Q: The target is a DNA-binding Lrp family transcriptional regulator from Rhizobiaceae: MKPIFVQLQCAPGKTYEVADALYATELISELYSTSGDYDLLLKIYVDSEEDIGKFINDHVASIPGIVRSLTTLTFRAF

The starting nanobody, numbered sequentially along its chain, is: EVQLVESGGGLVQAGGSLRLSCVASGITLSNKSMAWYRQPPGNERDWVATITRKGTRYADSVKGRFTVSRDNAKNTLYLQMNSLEPEDTATYYCWDPKRNIWGQGTLVTVSS

Computed backbone of the complex, before any changes:
Amino acid sequence: MKPIFVQLQCAPGKTYEVADALYATELISELYSTSGDYDLLLKIYVDSEEDIGKFINDHVASIPGIVRSLTTLTFRAF
Amino acid sequence: EVQLVESGGGLVQAGGSLRLSCVASGITLSNKSMAWYRQPPGNERDWVATITRKGTRYADSVKGRFTVSRDNAKNTLYLQMNSLEPEDTATYYCWDPKRNIWGQGTLVTVSS
Repeated sequence: MKPIFVQLQCAPGKTYEVADALYATELISELYSTSGDYDLLLKIYVDSEEDIGKFINDHVASIPGIVRSLTTLTFRAF
Repeated sequence: EVQLVESGGGLVQAGGSLRLSCVASGITLSNKSMAWYRQPPGNERDWVATITRKGTRYADSVKGRFTVSRDNAKNTLYLQMNSLEPEDTATYYCWDPKRNIWGQGTLVTVSS
């Protein structure tokens, strides 16, 4: 099972609320606040049989307060 | 079919109290994370409170006035709202974050 990473840009003042909502899903392995163009970086494990795009849309990008997201797939851990 | 149904909204005077209910069907609420959001007229949904196995958390604007609880026997989530202010006027929604399921909402109007 390979992780995927998602970076989230949150609406002004909404980062902590979005982080709280992400934790409440119980789907997030690791969650960090970050500097730069994005506000949050999260690591999740998605079943290889899942539609990753739909999963992210339904369980992450739909959370109130998110402006945009960037999903990074992984291929190999070293 | 999983459904969340909010109730208990209505018109209340400033300084008053109101208890909202969110009844779940198709899932068991015990030990699950649940949240309350509200949508003021003409605005986006704002977070109000979250309850998890580890405790409860509240938006700064409602701390000390609102309390989330649940009754596992009735499969119901509650939001007790005290010392209501006109700024609390909104449609209140309960949310199952893991399943991304929202209720239809219950309107609370606080008059001055």

A: All structures and binding outcomes here are predictions, with no experiment behind them.

Q: The binder's S33, in CDR1, rests on target A24, and K98, in CDR3, on target T25. Do S33T and K98R improve predicted binding, or are they a liability?

A: Neither; they're about neutral, so the starting design remains the template. T33 still rests on A24, and R98 forms a salt bridge with target E26. Elsewhere, binder R45 gains packing against target P64 while R57 loses it against target D20, so gains and losses may cancel.

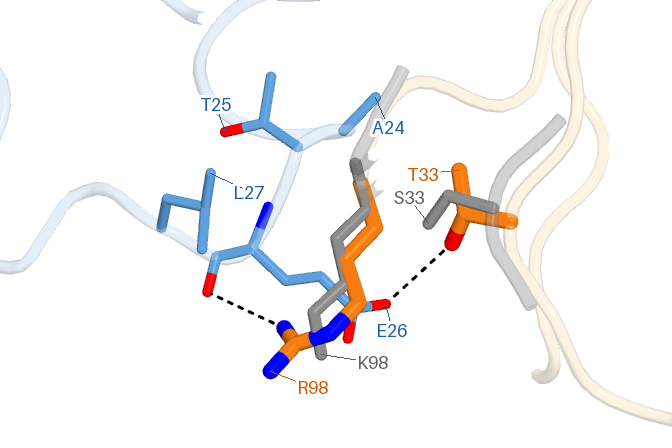
S33T and K98R near target A24, T25 and E26, with old side chains gray, new ones orange and target residues blue. Dashes in these pictures mark polar contacts in a single prediction; the description keeps to bonds found in a majority of the models.

Q: Binder N100, in CDR3, lies against target D58 and hydrogen-bonds to its backbone and to target S62. Does N100H, with S33I beside A24, leave modelled binding intact?

A: No, it impairs it severely, and no reliable pose emerges. Both side chains grow, which may crowd the interface.

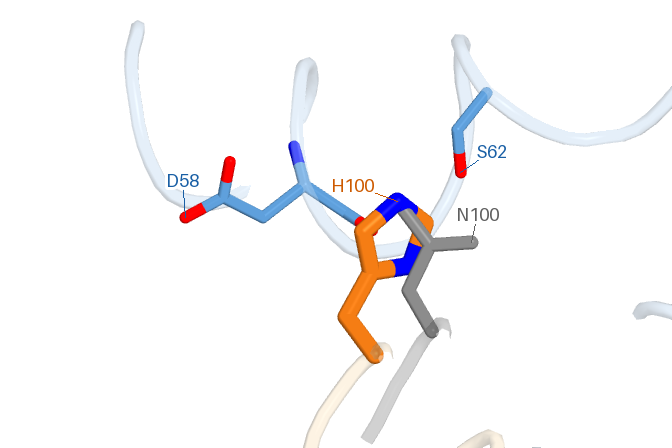
N100H beside target D58 and S62.

Q: Binder R57, in CDR2, packs and pairs with target D20, R99 grazes target H59, and N100 bonds to D58 and S62. Do R57K, R99K and N100G favour binding or disfavour it?

A: They favour it in the prediction, and this becomes the template. K57 keeps the salt bridge, K99 still grazes H59, and G100 only brushes D58 and H59. Binder R45 now meets target P64, and P97 gains a backbone hydrogen bond to H59. Glycine may let CDR3 settle better despite the lost bonds, though no swap is tested alone.

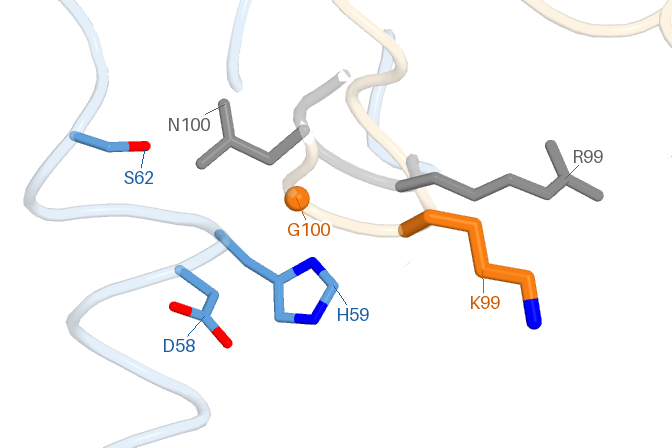
N100G and R99K near target D58, H59 and S62.

Q: Binder T52 and R53, in CDR2, make no steady contact. K98 now lies against target T25 and L27, pairs with E26 and has a backbone bond to H59. Good or bad for predicted binding: T52F, R53K and K98R?

A: Very bad, with no dependable pose. K98R was tolerated earlier, so the CDR2 swaps may be responsible, but the contacts don't explain it.

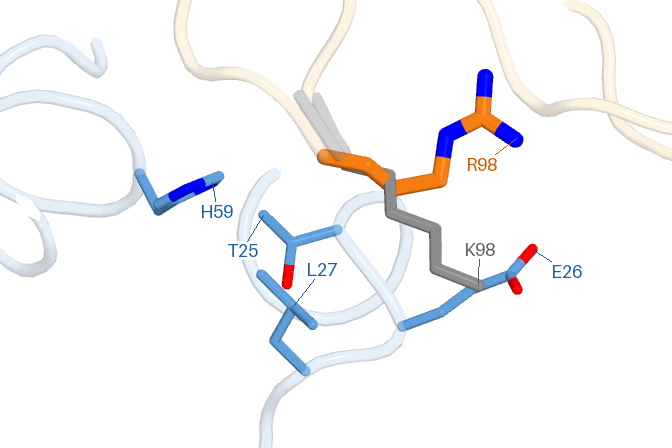
K98R, laid onto the template's pose, near target T25, E26, L27 and H59.

Q: Binder W95, in CDR3, packs against target A21 and I63, S33 rests on A24, and G100 brushes D58 and H59. Summarise the predicted consequence of S33Y, W95D and G100E.

A: Greatly reduced binding, without a credible pose. Aspartate replaces a large ring on a hydrophobic patch, glutamate brings negative charge near D58, and tyrosine may be too big. Any could contribute.

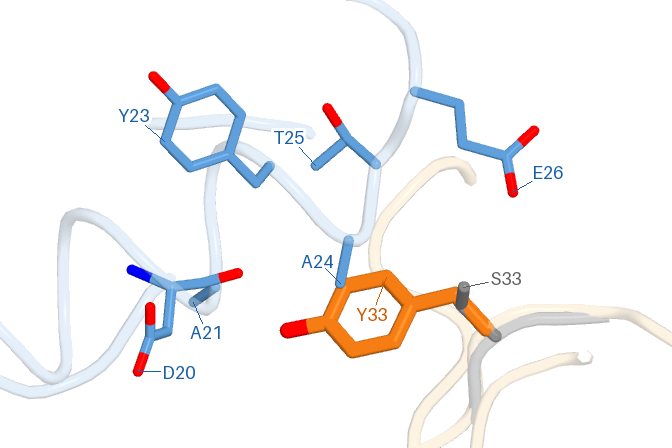
S33Y, laid onto the template's pose, near target Y23, A24, T25 and E26.

Q: In the binder's CDR1, L29 has no steady contact and S33 rests on target A24. Do L29F and S33N improve modelled binding, or are they a liability?

A: They improve it, and both enter the template. N33 keeps the packing and hydrogen-bonds to the backbone of A24 and to target E26, although binder K98 leaves T25. F29 has no steady contact either. The amide probably reaches partners that serine cannot, but an indirect effect of F29 remains possible.

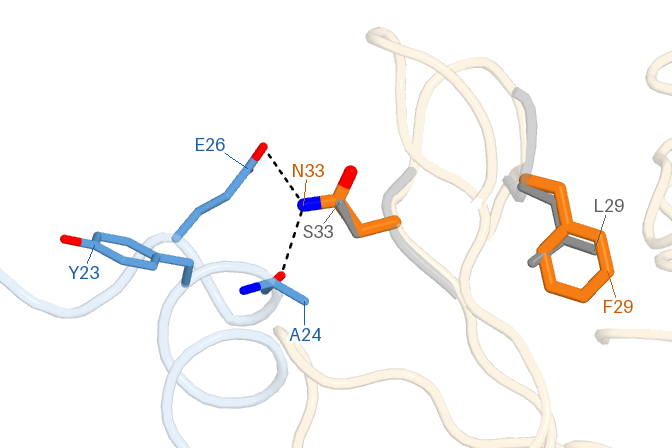
S33N and L29F, with target Y23, A24 and E26.

Q: Binder R53 now pairs with target E26, and K57 with D20. P97 sits against target A24 and T25, with its backbone bond to H59. Do R53F, K57F and P97R leave binding intact?

A: No, predicted binding falls sharply and no pose is trustworthy. Phenylalanine cannot form those salt bridges, and losing proline may loosen CDR3.

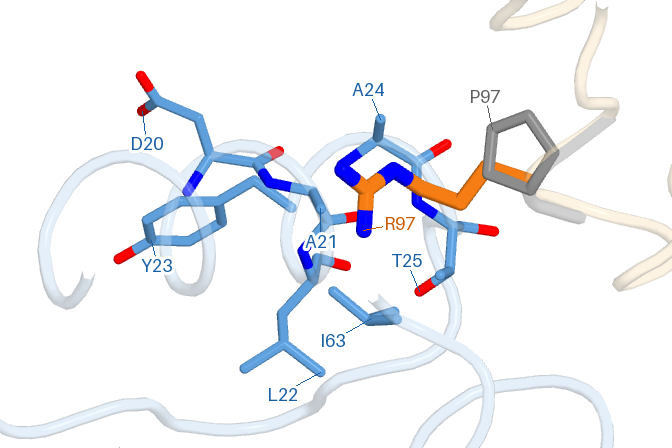
P97R, laid onto the template's pose, near target A21, A24, T25 and I63.

Q: Binder N33 bonds to target A24 and E26, while K99 grazes H59. Do N33S and K99Q favour binding or disfavour it?

A: They disfavour it in the model, so the template stays. S33 keeps the packing but loses the hydrogen bonds, and Q99 grazes H59 as before. This supports a role for the asparagine, though the lost charge at 99 could also matter.

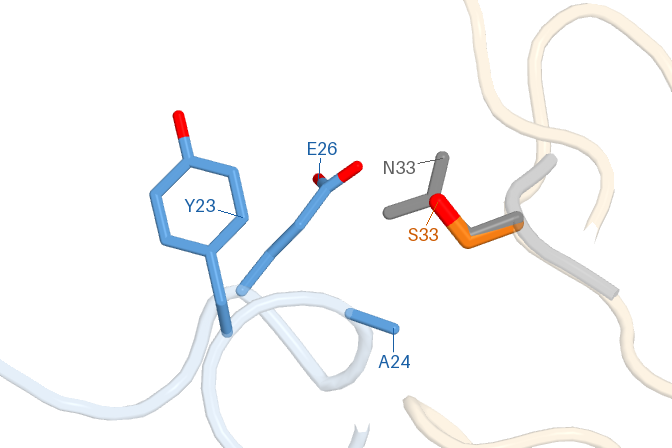
N33S beside target Y23, A24 and E26.

Q: Binder N33 and P97 both lie against target A24. Good or bad for predicted binding: N33W and P97Q?

A: Very bad; the binder finds no convincing placement. Tryptophan probably cannot fit or reproduce the amide's bonding, and glutamine gives up proline's compact ring.

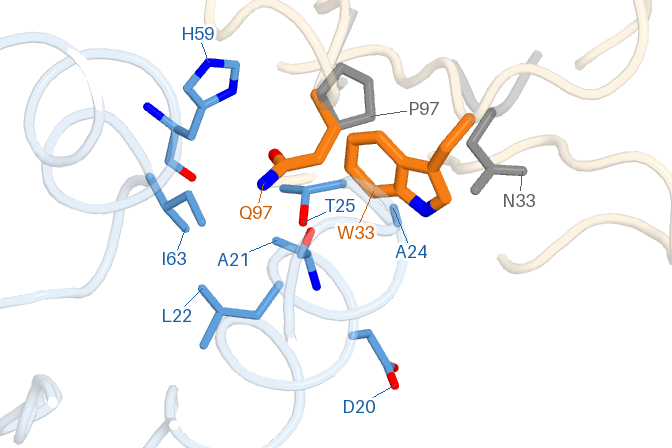
P97Q and N33W, laid onto the template's pose, near target A21, A24, T25 and H59.

Q: Binder R53 pairs with target E26, while K99 and G100 lightly touch H59. Summarise the predicted consequence of R53G, K99W and G100S.

A: Much weaker binding, with no reliable pose. Glycine at 53 cannot keep the salt bridge, and the other swaps may disturb the CDR3 turn.

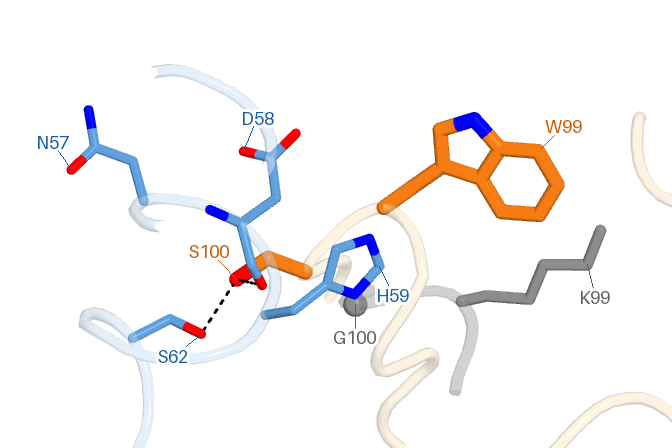
G100S and K99W near target D58, H59 and S62.

Q: Binder N33 bonds to target A24 and E26, K57 pairs with D20, and G100 brushes D58 and H59. Do N33T, K57R and G100N improve predicted binding, or are they a liability?

A: They're a large liability. T33 only skims A24, and R57 only skims D20. N100 bonds to the backbone of D58 and binder K98 packs against E26, but P97 and K98 lose their backbone bonds to H59. A side chain at 100 may hold the loop away from H59, though the swaps cannot be separated.

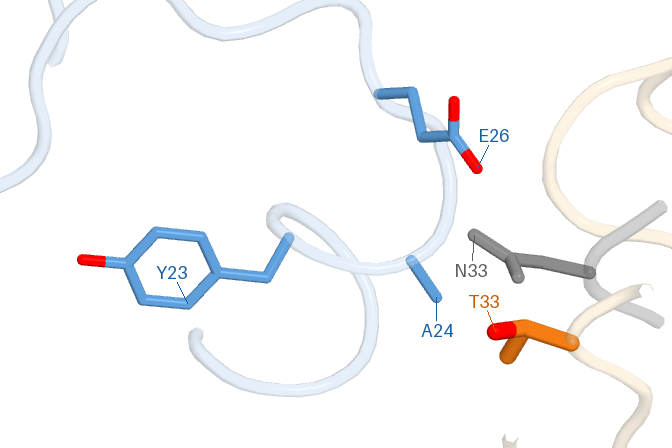
N33T beside target Y23, A24 and E26.

Q: Binder P97 and K98 have backbone bonds to target H59, K98 pairs with E26, and G100 brushes D58. Do P97R, K98R and G100L leave binding intact?

A: No, they're predicted to impair it badly, leaving no dependable pose. Arginine at 98 keeps the charge, so loop distortion from the other swaps seems likelier.

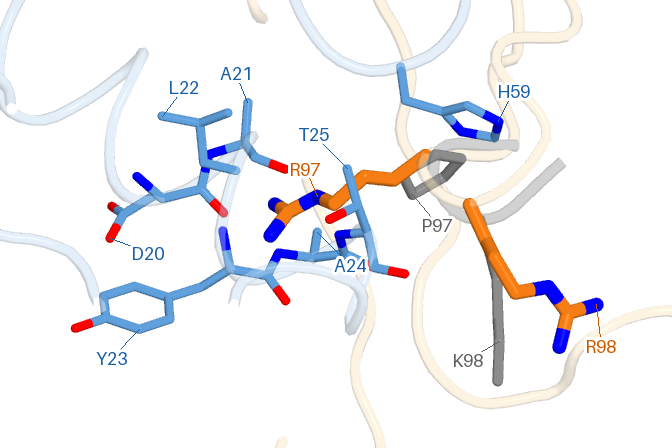
P97R and K98R, laid onto the template's pose, near target A24, T25 and H59.

Q: Binder K99 and G100 only skim the target around H59. Do K99R and G100L favour binding or disfavour it?

A: They strongly disfavour it in the prediction, with no credible pose. The starting design accommodates R99, which points to leucine: a position with little contact may still need glycine's size or flexibility.

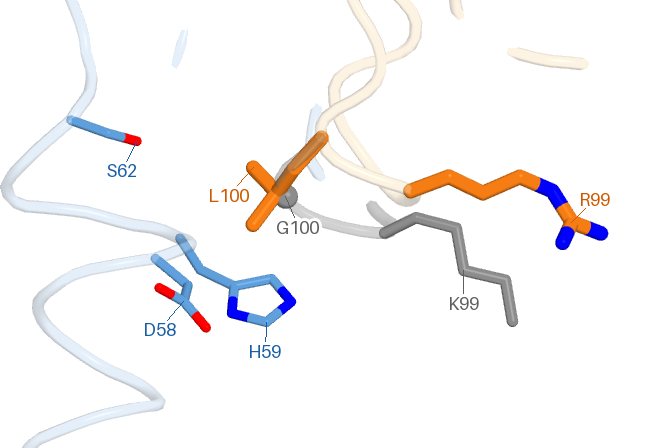
G100L and K99R near target D58, H59 and S62.

Q: Binder N33 bonds to target A24 and E26, and G100 sits by D58. Good or bad for modelled binding: N33K and G100F?

A: Very bad, and the placement is uncertain. Lysine might seem to suit E26, but it may be too long here, or phenylalanine may crowd the turn.

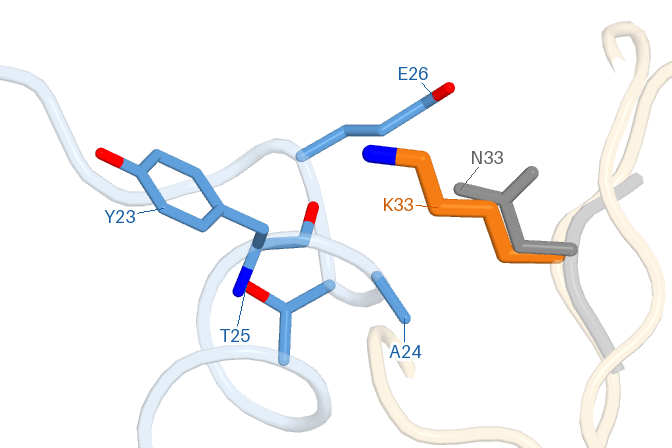
N33K, laid onto the template's pose, near target A24, T25 and E26.

Q: Binder N33 and P97 flank target A24, and G100 brushes H59. Summarise the predicted consequence of N33L, P97K and G100P.

A: Sharply reduced binding, with no trustworthy pose. Leucine lacks asparagine's polar amide, and shifting proline from 97 to 100 probably reshapes CDR3.

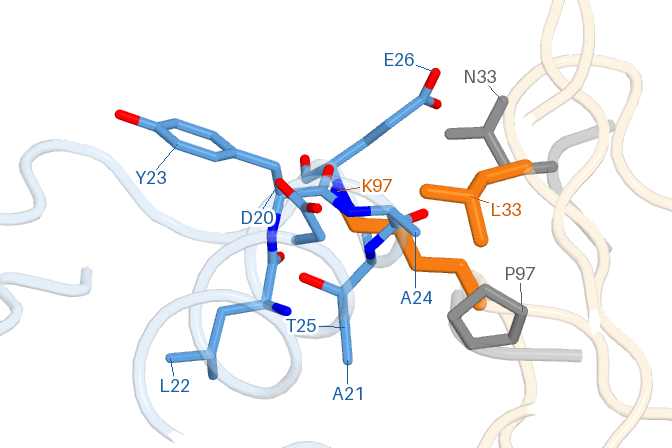
P97K and N33L, laid onto the template's pose, near target A21, A24, T25 and E26.

Q: Binder N33 bonds to target A24 and E26, R53 pairs with E26, and W95 covers A21 and I63. Do N33A, R53D and W95Q improve predicted binding, or are they a liability?

A: They're a major liability. A33 keeps only the packing on A24, D53 and Q95 make no steady contact, and binder P97 loses its bond to H59. Polar and hydrophobic anchors go together, which probably explains the drop.

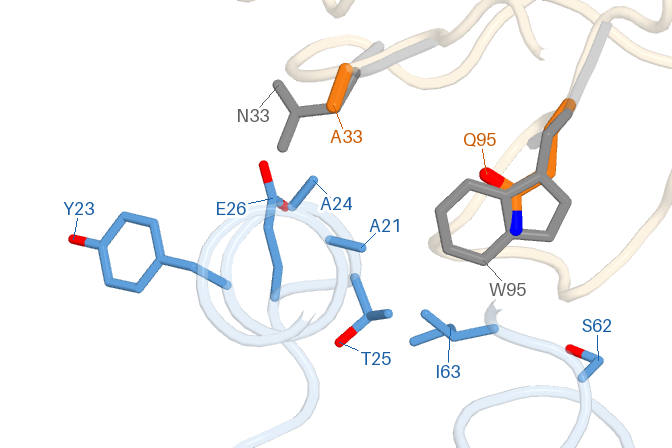
N33A and W95Q near target A21, A24, E26 and I63.

Q: Binder P97 lies against target A24 and T25 and bonds to H59, which K99 and G100 graze. Do P97S, K99Y and G100Q leave binding intact?

A: No, modelled binding suffers greatly and no reliable pose remains. Replacing both proline and glycine may undo the loop's shape.

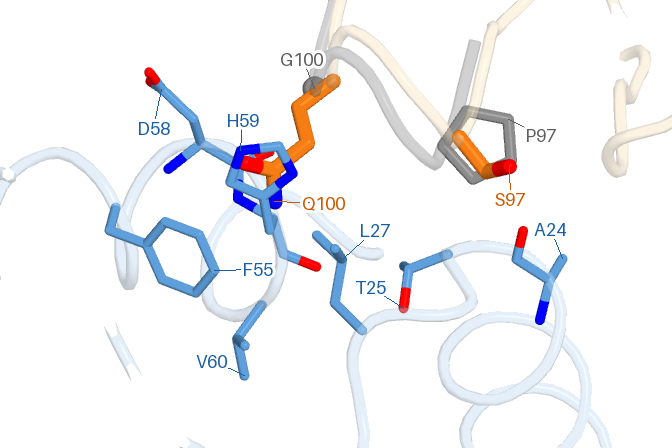
P97S and G100Q, laid onto the template's pose, near target A24, T25, D58 and H59.

Q: Which design comes out best?

A: The template carrying L29F, S33N, R57K, R99K and N100G. It is predicted to bind far better than the start, with moderate confidence in the interface: EVQLVESGGGLVQAGGSLRLSCVASGITFSNKNMAWYRQPPGNERDWVATITRKGTKYADSVKGRFTVSRDNAKNTLYLQMNSLEPEDTATYYCWDPKKGIWGQGTLVTVSS

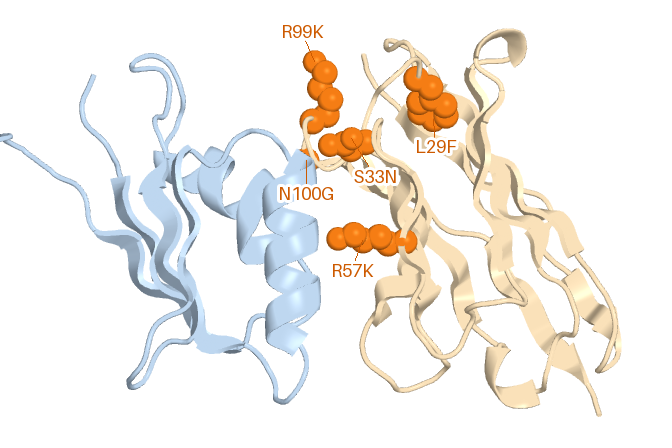
The final complex, with the target pale blue, the binder pale orange and side chains that differ from the start as orange spheres.

Q: What does this target want from a binder?

A: The predictions favor positive side chains facing its acidic residues: binder K57 at target D20, and R53 and K98 at E26. They favor a compact amide at 33, bonding to A24 and E26. Packing comes from binder W95 on target A21 and I63, and from the framework, with W47 on E17 and Y37, R45 and W102 on P64; those framework positions are never swapped. In CDR3, they favor proline at 97 against A24 and T25, and glycine at 100, which seems to let the backbone reach H59.

They count against bulky residues at 33 or 100, replacing P97 or W95, and removing the positive charge at 53 or 57. Since swaps always come in groups, these are patterns across variants, and each single residue's share remains uncertain.